# Designing a nanobody against ribosomal protein uL22

An exposed leucine on a helix, with polar and charged residues nearby, marks this site on uL22, a protein of the bacterial large ribosomal subunit. All structures and outcomes here are computed predictions, not measurements.

Target: MPTEAKAIARNVKVTPRKVRLVIDLVRGLEVKQALSILGNVNRSASKPVIKVIKSAVANAVNNFGMDEDTLYIDEIYANDGLKMKRYMPRAKGSASGLVKRSSNITVVVKMK

Starting nanobody: EVQLVESGGGLVQAGGSLRLSCVASGIIIINRQMAWYRQPPGNERDWVATIFGDIIGYADSVKGRFTVSRDNAKNTLYLQMNSLEPEDTATYYCWDKQSNIWGQGTLVTVSS

This is the structural model for those sequences.
Amino acid sequence: MPTEAKAIARNVKVTPRKVRLVIDLVRGLEVKQALSILGNVNRSASKPVIKVIKSAVANAVNNFGMDEDTLYIDEIYANDGLKMKRYMPRAKGSASGLVKRSSNITVVVKMK
Amino acid sequence: EVQLVESGGGLVQAGGSLRLSCVASGIIIINRQMAWYRQPPGNERDWVATIFGDIIGYADSVKGRFTVSRDNAKNTLYLQMNSLEPEDTATYYCWDKQSNIWGQGTLVTVSS
Repeated sequence: MPTEAKAIARNVKVTPRKVRLVIDLVRGLEVKQALSILGNVNRSASKPVIKVIKSAVANAVNNFGMDEDTLYIDEIYANDGLKMKRYMPRAKGSASGLVKRSSNITVVVKMK
Repeated sequence: EVQLVESGGGLVQAGGSLRLSCVASGIIIINRQMAWYRQPPGNERDWVATIFGDIIGYADSVKGRFTVSRDNAKNTLYLQMNSLEPEDTATYYCWDKQSNIWGQGTLVTVSS
């Protein structure tokens, strides 16, 4: 009895804080409207969010036969992904202590 | 209780300008996610512009011609519309995402 479809993007190279700002724009909106807004804001974090939403929509349409025009974003959130330490060669003047954060982005869509 | 009241609509010649106002009560609009939508006669409501903190976005059809802004002292959201075209004819609505409250709308008619 699936009434929803889900997609997860793991270890996206954007911090959770930056992703959450974009996510807040579209939480609860119809998918068509959400994609329009995200395509027209000047935030780099919008690109991976668009990809995850489109994946959830494809899952809904292809796997469950849902009508794309009736889909809305029921849940959307970002958690910490992997933290990657950069290798620090022992060279003169090299920087130290670099940590790159990533995000795991989850989208759930439902028909309304 | 939250209320949004739009004003500033009217009849204008193509190429003209109008500024719409949306006065809010029951909320303080600073840093809220707010938007302008429009509904052309006989059509669905279309997204026009969004403001959320320092994030601003515009629909492709209005970029470069319309500007959203707010005056926090007056608790008022604005939509400055320049270079108006007949296809901009619609009822324009102000929307607050958190409360999901719409204003009553203000009609803009652009004649050729």

Numbering is sequential along each chain, without an antibody scheme.

Initially, the binder's Gln33 (CDR1), Phe52 and Ile55 (CDR2) surround that leucine, Leu25. Framework residues Tyr37, Trp47 and Lys63 meet a helix bearing target Gln33, Ile37 and Asn40.

## Step 1: D54E/Y58R/K97E

Q: Is predicted binding worse after D54E/Y58R/K97E than at the start?

A: Yes, far worse, and no reliable pose emerges. Originally, binder Asp54 forms a salt bridge with target Arg43, while Lys97 in CDR3 hydrogen-bonds to the backbone of target Arg27. Glutamate cannot donate that bond, which may contribute.

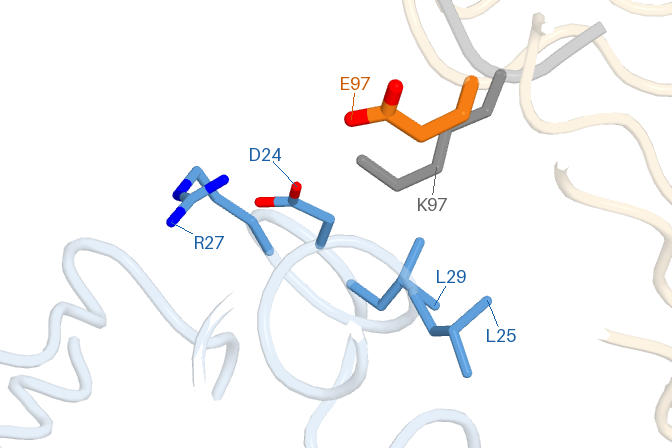
K97E, with the old side chain gray, the new one orange, and target Asp24, Leu25, Arg27 and Leu29 blue. Dashes in these pictures mark polar contacts in a single prediction; some don't hold up in repeat predictions, and the text doesn't count them.

## Step 2: F52Y/G57A

Q: How does predicted binding shift, if at all, with F52Y/G57A?

A: Upward, and both CDR2 changes carry forward. Tyr52 stays against target Leu25 and adds packing and a hydrogen bond with Asp24. Ala57 rests on target Asn40, which glycine only grazes. The added hydroxyl, the methyl or both could be responsible.

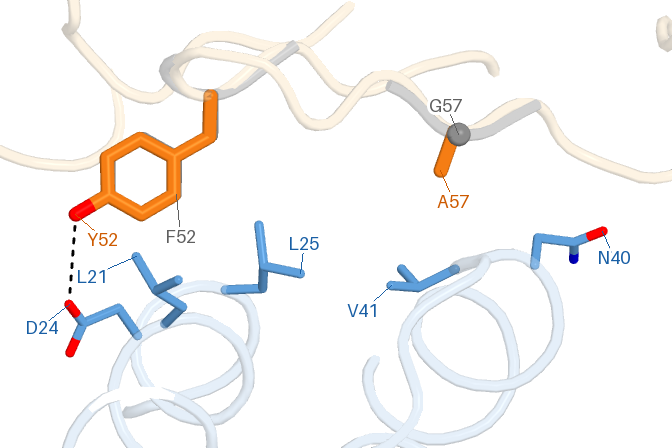
F52Y/G57A beside target Asp24, Leu25 and Asn40.

## Step 3: Y58H/K97L

Q: Is Y58H/K97L enhancing, neutral or detrimental for modelled affinity?

A: Detrimental. Leu97 gives up lysine's contacts with target Arg27 and Leu29, and binder Tyr52 loses its bond to target Asp24. Position 58 hardly reaches the target either way, so removing lysine seems the likelier cause.

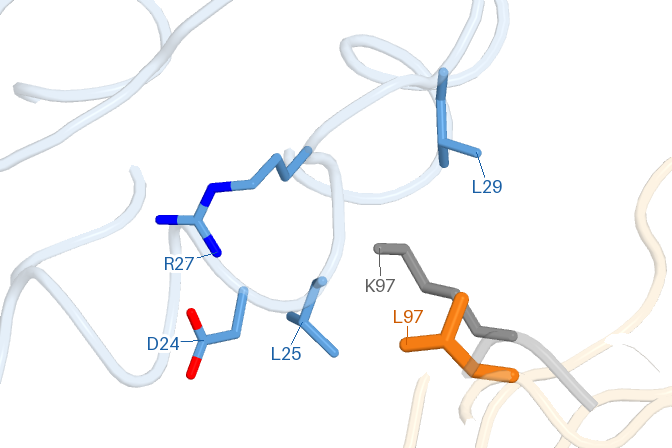
K97L near target Asp24, Arg27 and Leu29.

## Step 4: D54N/I55V

Q: Is D54N/I55V expected to bind worse than the best design so far?

A: Yes. Asn54 hydrogen-bonds to target Arg43, which Asp54 only skims at this stage, but the negative charge is gone. The shorter Val55 keeps target Leu25 and loses Val41. Either loss might outweigh the new bond.

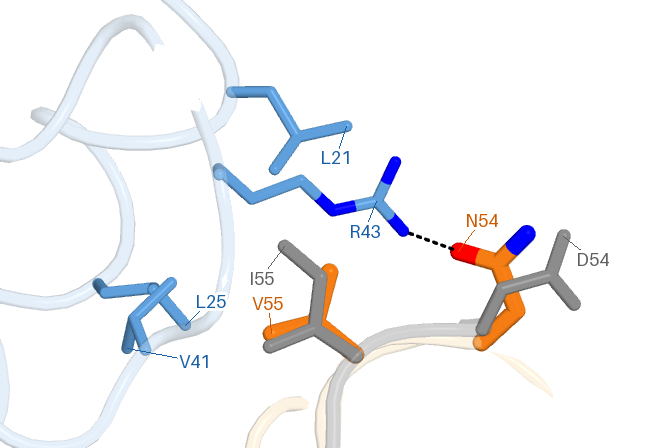
D54N/I55V with target Leu25, Val41 and Arg43.

## Step 5: Y52D/Y58L

Q: Which way, if any, does Y52D/Y58L move computed binding?

A: Downward. Asp52 still meets target Leu25 but loses Asp24, plausibly because like charges repel, and Leu58 remains peripheral. A new bond from binder Gln33 to the backbone of target Asp24 does not compensate.

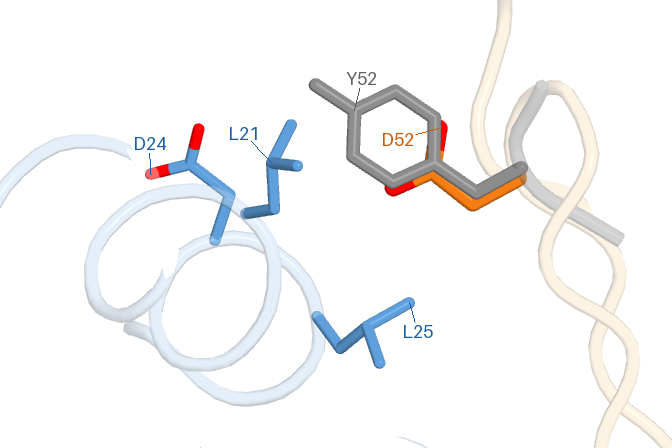
Y52D beside target Leu21, Asp24 and Leu25.

## Step 6: Q33L

Q: How would you classify the predicted effect of Q33L on affinity?

A: Enhancing, so it is kept. Binder Leu33 loses glutamine's hydrogen bond to the backbone of target Leu25 but still lies against that residue, probably a better hydrophobic match. Binder Tyr52 now reaches target Leu21, and the Asp54 backbone bonds to target Arg43 again.

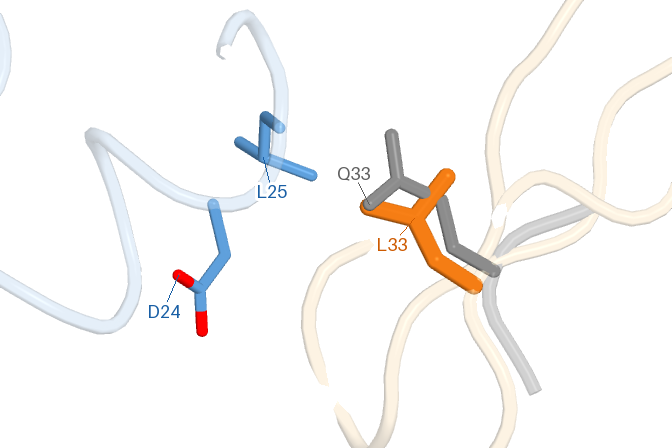
Q33L next to target Asp24 and Leu25.

## Step 7: Y52L/I55F/Y58K

Q: Does Y52L/I55F/Y58K bind worse in the model than the best design so far?

A: Yes, far worse, with no dependable placement. Leu52 lacks the hydroxyl for bonding to target Asp24, and Phe55 may crowd isoleucine's spot by target Leu21, Leu25 and Arg43. No single change can be blamed.

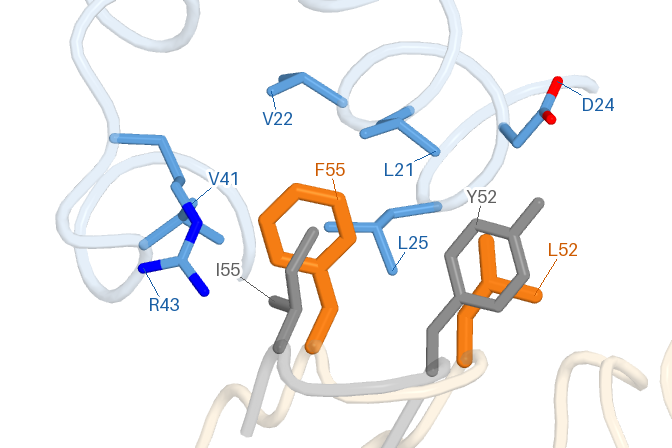
Y52L/I55F among target Leu21, Asp24, Leu25 and Arg43.

## Step 8: Y52F/A57S

Q: How, if at all, does expected binding shift with Y52F/A57S?

A: Sharply downward, and the binder sits differently. Phe52 keeps target Leu25 but loses Leu21 and Asp24, while Ser57 leaves target Asn40 to hydrogen-bond with Ser36. Framework contacts rearrange, and the backbone bond to target Arg43 disappears. The new contacts apparently cannot replace the old.

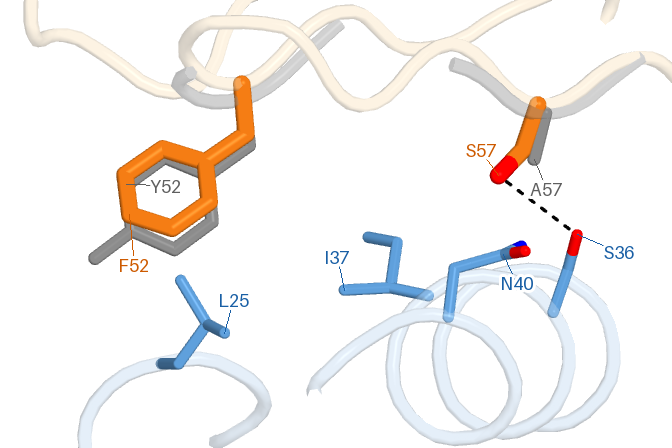
Y52F/A57S near target Leu25, Ser36 and Asn40, with the old binder laid onto the new pose.

## Step 9: I30R/Y52F/Q98R

Q: Is I30R/Y52F/Q98R enhancing, neutral or detrimental for predicted affinity?

A: Detrimental. Binder positions 30 and 98 make no lasting target contact before or after. Phe52 lies against target Asp24 and Leu25 but loses the hydrogen bond and Leu21, which suggests that the missing hydroxyl matters.

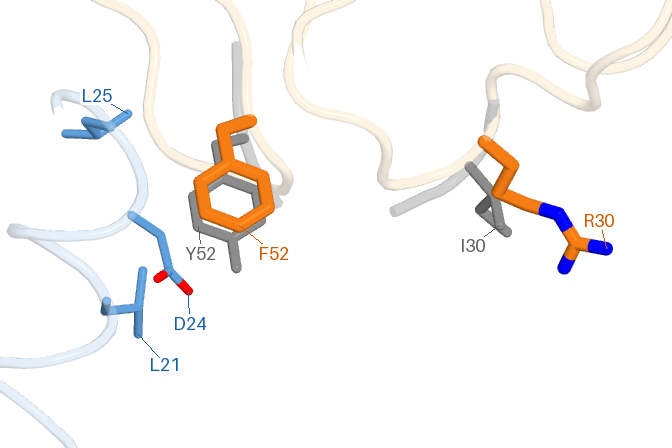
I30R/Y52F, shown with target Leu21, Asp24 and Leu25.

## Step 10: D54W/I55F/A57T

Q: Is computed binding worse with D54W/I55F/A57T than for the best design so far?

A: Yes, much worse, and the pose is uncertain. Tryptophan cannot reproduce Asp54's salt bridge to target Arg43. All three side chains also grow, possibly crowding CDR2 against target Leu25, Asn40 and Arg43.

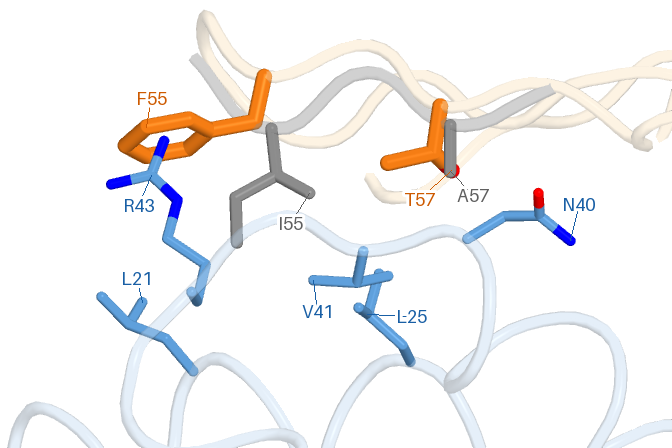
I55F/A57T near target Leu25, Asn40 and Arg43, with the variant laid onto the earlier pose.

## Step 11: I29V/I30R/T50V

Q: Does I29V/I30R/T50V shift modelled binding, and which way?

A: It shifts upward, and all three changes stay. CDR1 positions 29 and 30 still have no stable target contact. Val50 brushes target Leu25, as threonine does, and now Ile37, while binder Trp47 gains packing and a hydrogen bond with target Ser36. Valine may suit these nonpolar neighbors, but its contribution is not isolated.

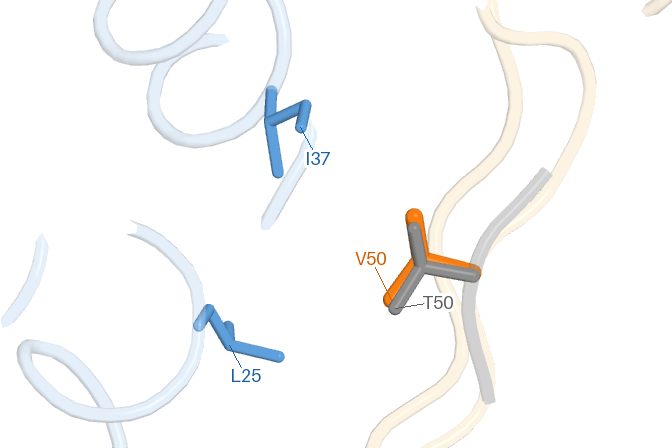
T50V near target Leu25 and Ile37.

## Step 12: V50W/Y52W/D54V

Q: How would you classify the computed effect of V50W/Y52W/D54V on affinity?

A: Strongly detrimental, leaving no trustworthy pose. The changes remove the hydroxyl that bonds to target Asp24 and the charge that pairs with Arg43. Two tryptophans may also be too bulky here.

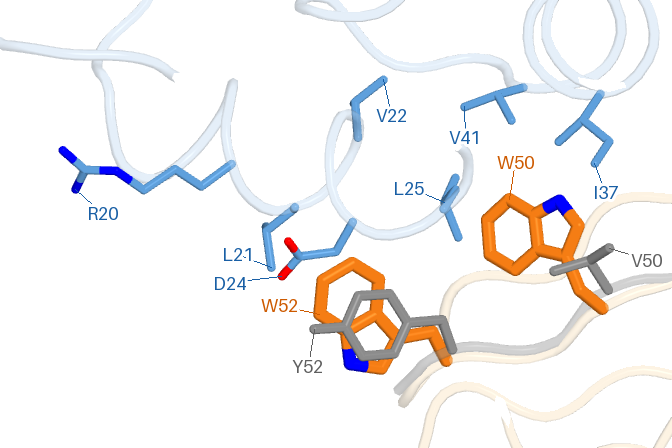
V50W/Y52W with target Leu21, Asp24, Leu25 and Ile37.

## Step 13: L33I/I55D

Q: Is L33I/I55D predicted to bind worse than the best design so far?

A: Yes. Ile33 preserves leucine's contacts with target Asp24 and Leu25. Asp55 trades packing against target Leu21 and Arg43 for a salt bridge to the latter, while binder Tyr52 loses target Leu21 and its bond to Asp24. Nonpolar packing may be worth more here than another charge pair.

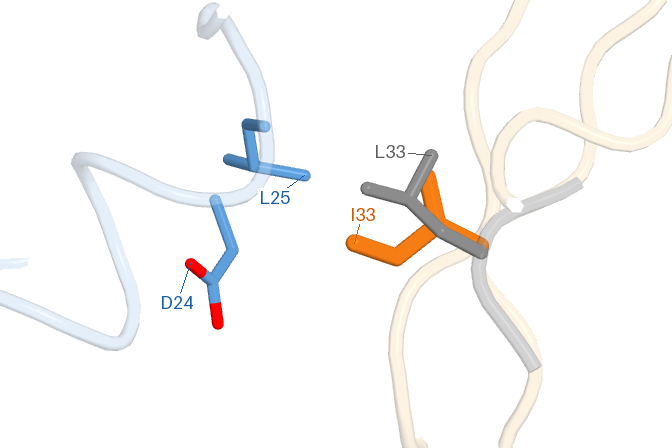
L33I beside target Asp24 and Leu25.

## Step 14: Y52M

Q: What shift in binding, if any, is expected from Y52M?

A: A downward one. Methionine still covers target Leu21 and Leu25 but loses Asp24, and binder Asp54 loses its backbone bond to target Arg43. Hydrophobic contact alone seems unable to replace tyrosine.

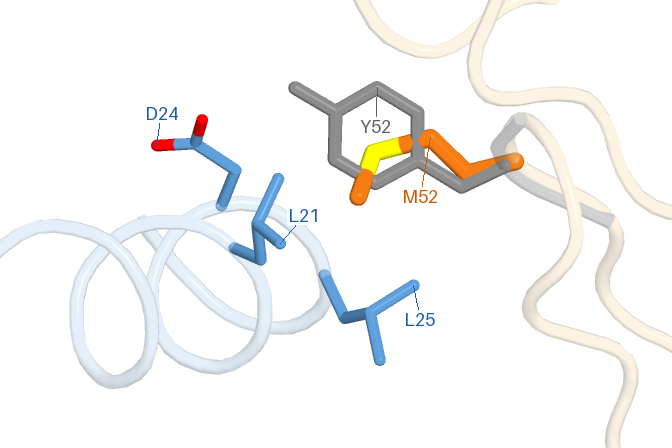
Y52M with target Leu21, Asp24 and Leu25.

## Step 15: I55F

Q: Is I55F enhancing, neutral or detrimental for modelled affinity?

A: Strongly detrimental. Phe55 keeps target Arg43 and exchanges Leu21 for Leu25 and Val41. Binder Tyr37 parts from target Gln33, and the Asp54 backbone bond to target Arg43 breaks. The larger ring probably disturbs how the whole binder sits.

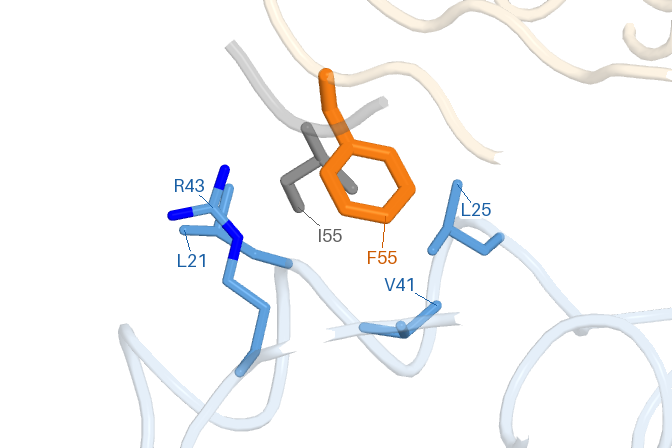
I55F among target Leu21, Leu25, Val41 and Arg43.

## Step 16: L33G/A57N/Y58K

Q: Is predicted binding worse with L33G/A57N/Y58K than for the best design so far?

A: Yes, far worse, without a convincing pose. Gly33 has no side chain to cover target Asp24 and Leu25, and Asn57 may not fit where alanine meets target Asn40. Neither effect can be separated from that of Lys58.

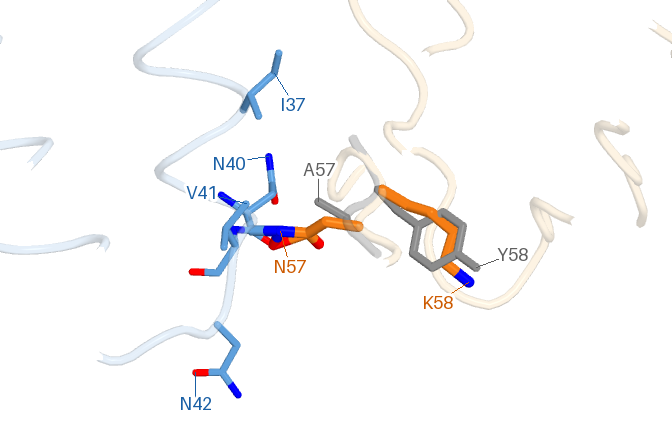
A57N/Y58K near target Ile37, Asn40 and Val41.

## The resulting design

The best design comes from step 11 and carries I29V/I30R/Q33L/T50V/F52Y/G57A. It is predicted to bind far better than the start, with a confidently modelled interface.

Final nanobody: EVQLVESGGGLVQAGGSLRLSCVASGIIVRNRLMAWYRQPPGNERDWVAVIYGDIIAYADSVKGRFTVSRDNAKNTLYLQMNSLEPEDTATYYCWDKQSNIWGQGTLVTVSS

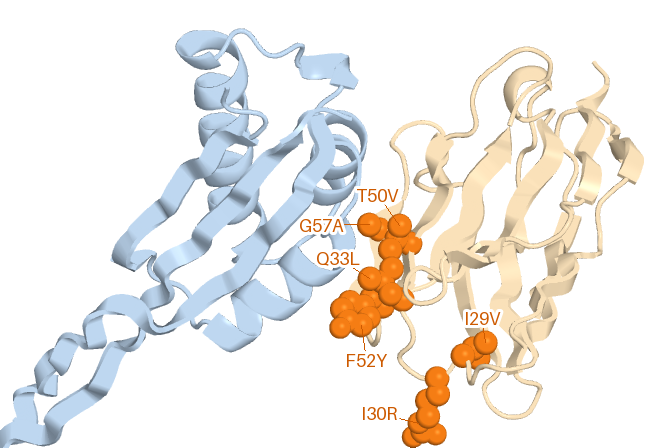
The final complex, with the target pale blue, the binder pale orange and side chains that differ from the start as orange spheres.

## What this target wants

The predictions favor moderately sized nonpolar side chains around target Leu21 and Leu25, namely leucine at binder position 33 and isoleucine at 55. Tyrosine suits 52, apparently because it covers both target leucines while bonding to Asp24. Alanine at 57 and valine at 50 fit well, though each arrives with other changes.

Around this center, the favored design pairs binder Asp54 with target Arg43, and binder Lys97 with the backbone of target Asp24 and Arg27. Framework Tyr37, Trp47 and Lys63 hold the target's helical stretch from Gln33 to Asn40 through aromatic packing and hydrogen bonds.

The predictions argue most directly against phenylalanine at 55 and methionine at 52. Combined changes also caution against adding much bulk to CDR2, removing the charges at 54 or 97, or gaining a polar contact at the expense of packing on the target's leucines.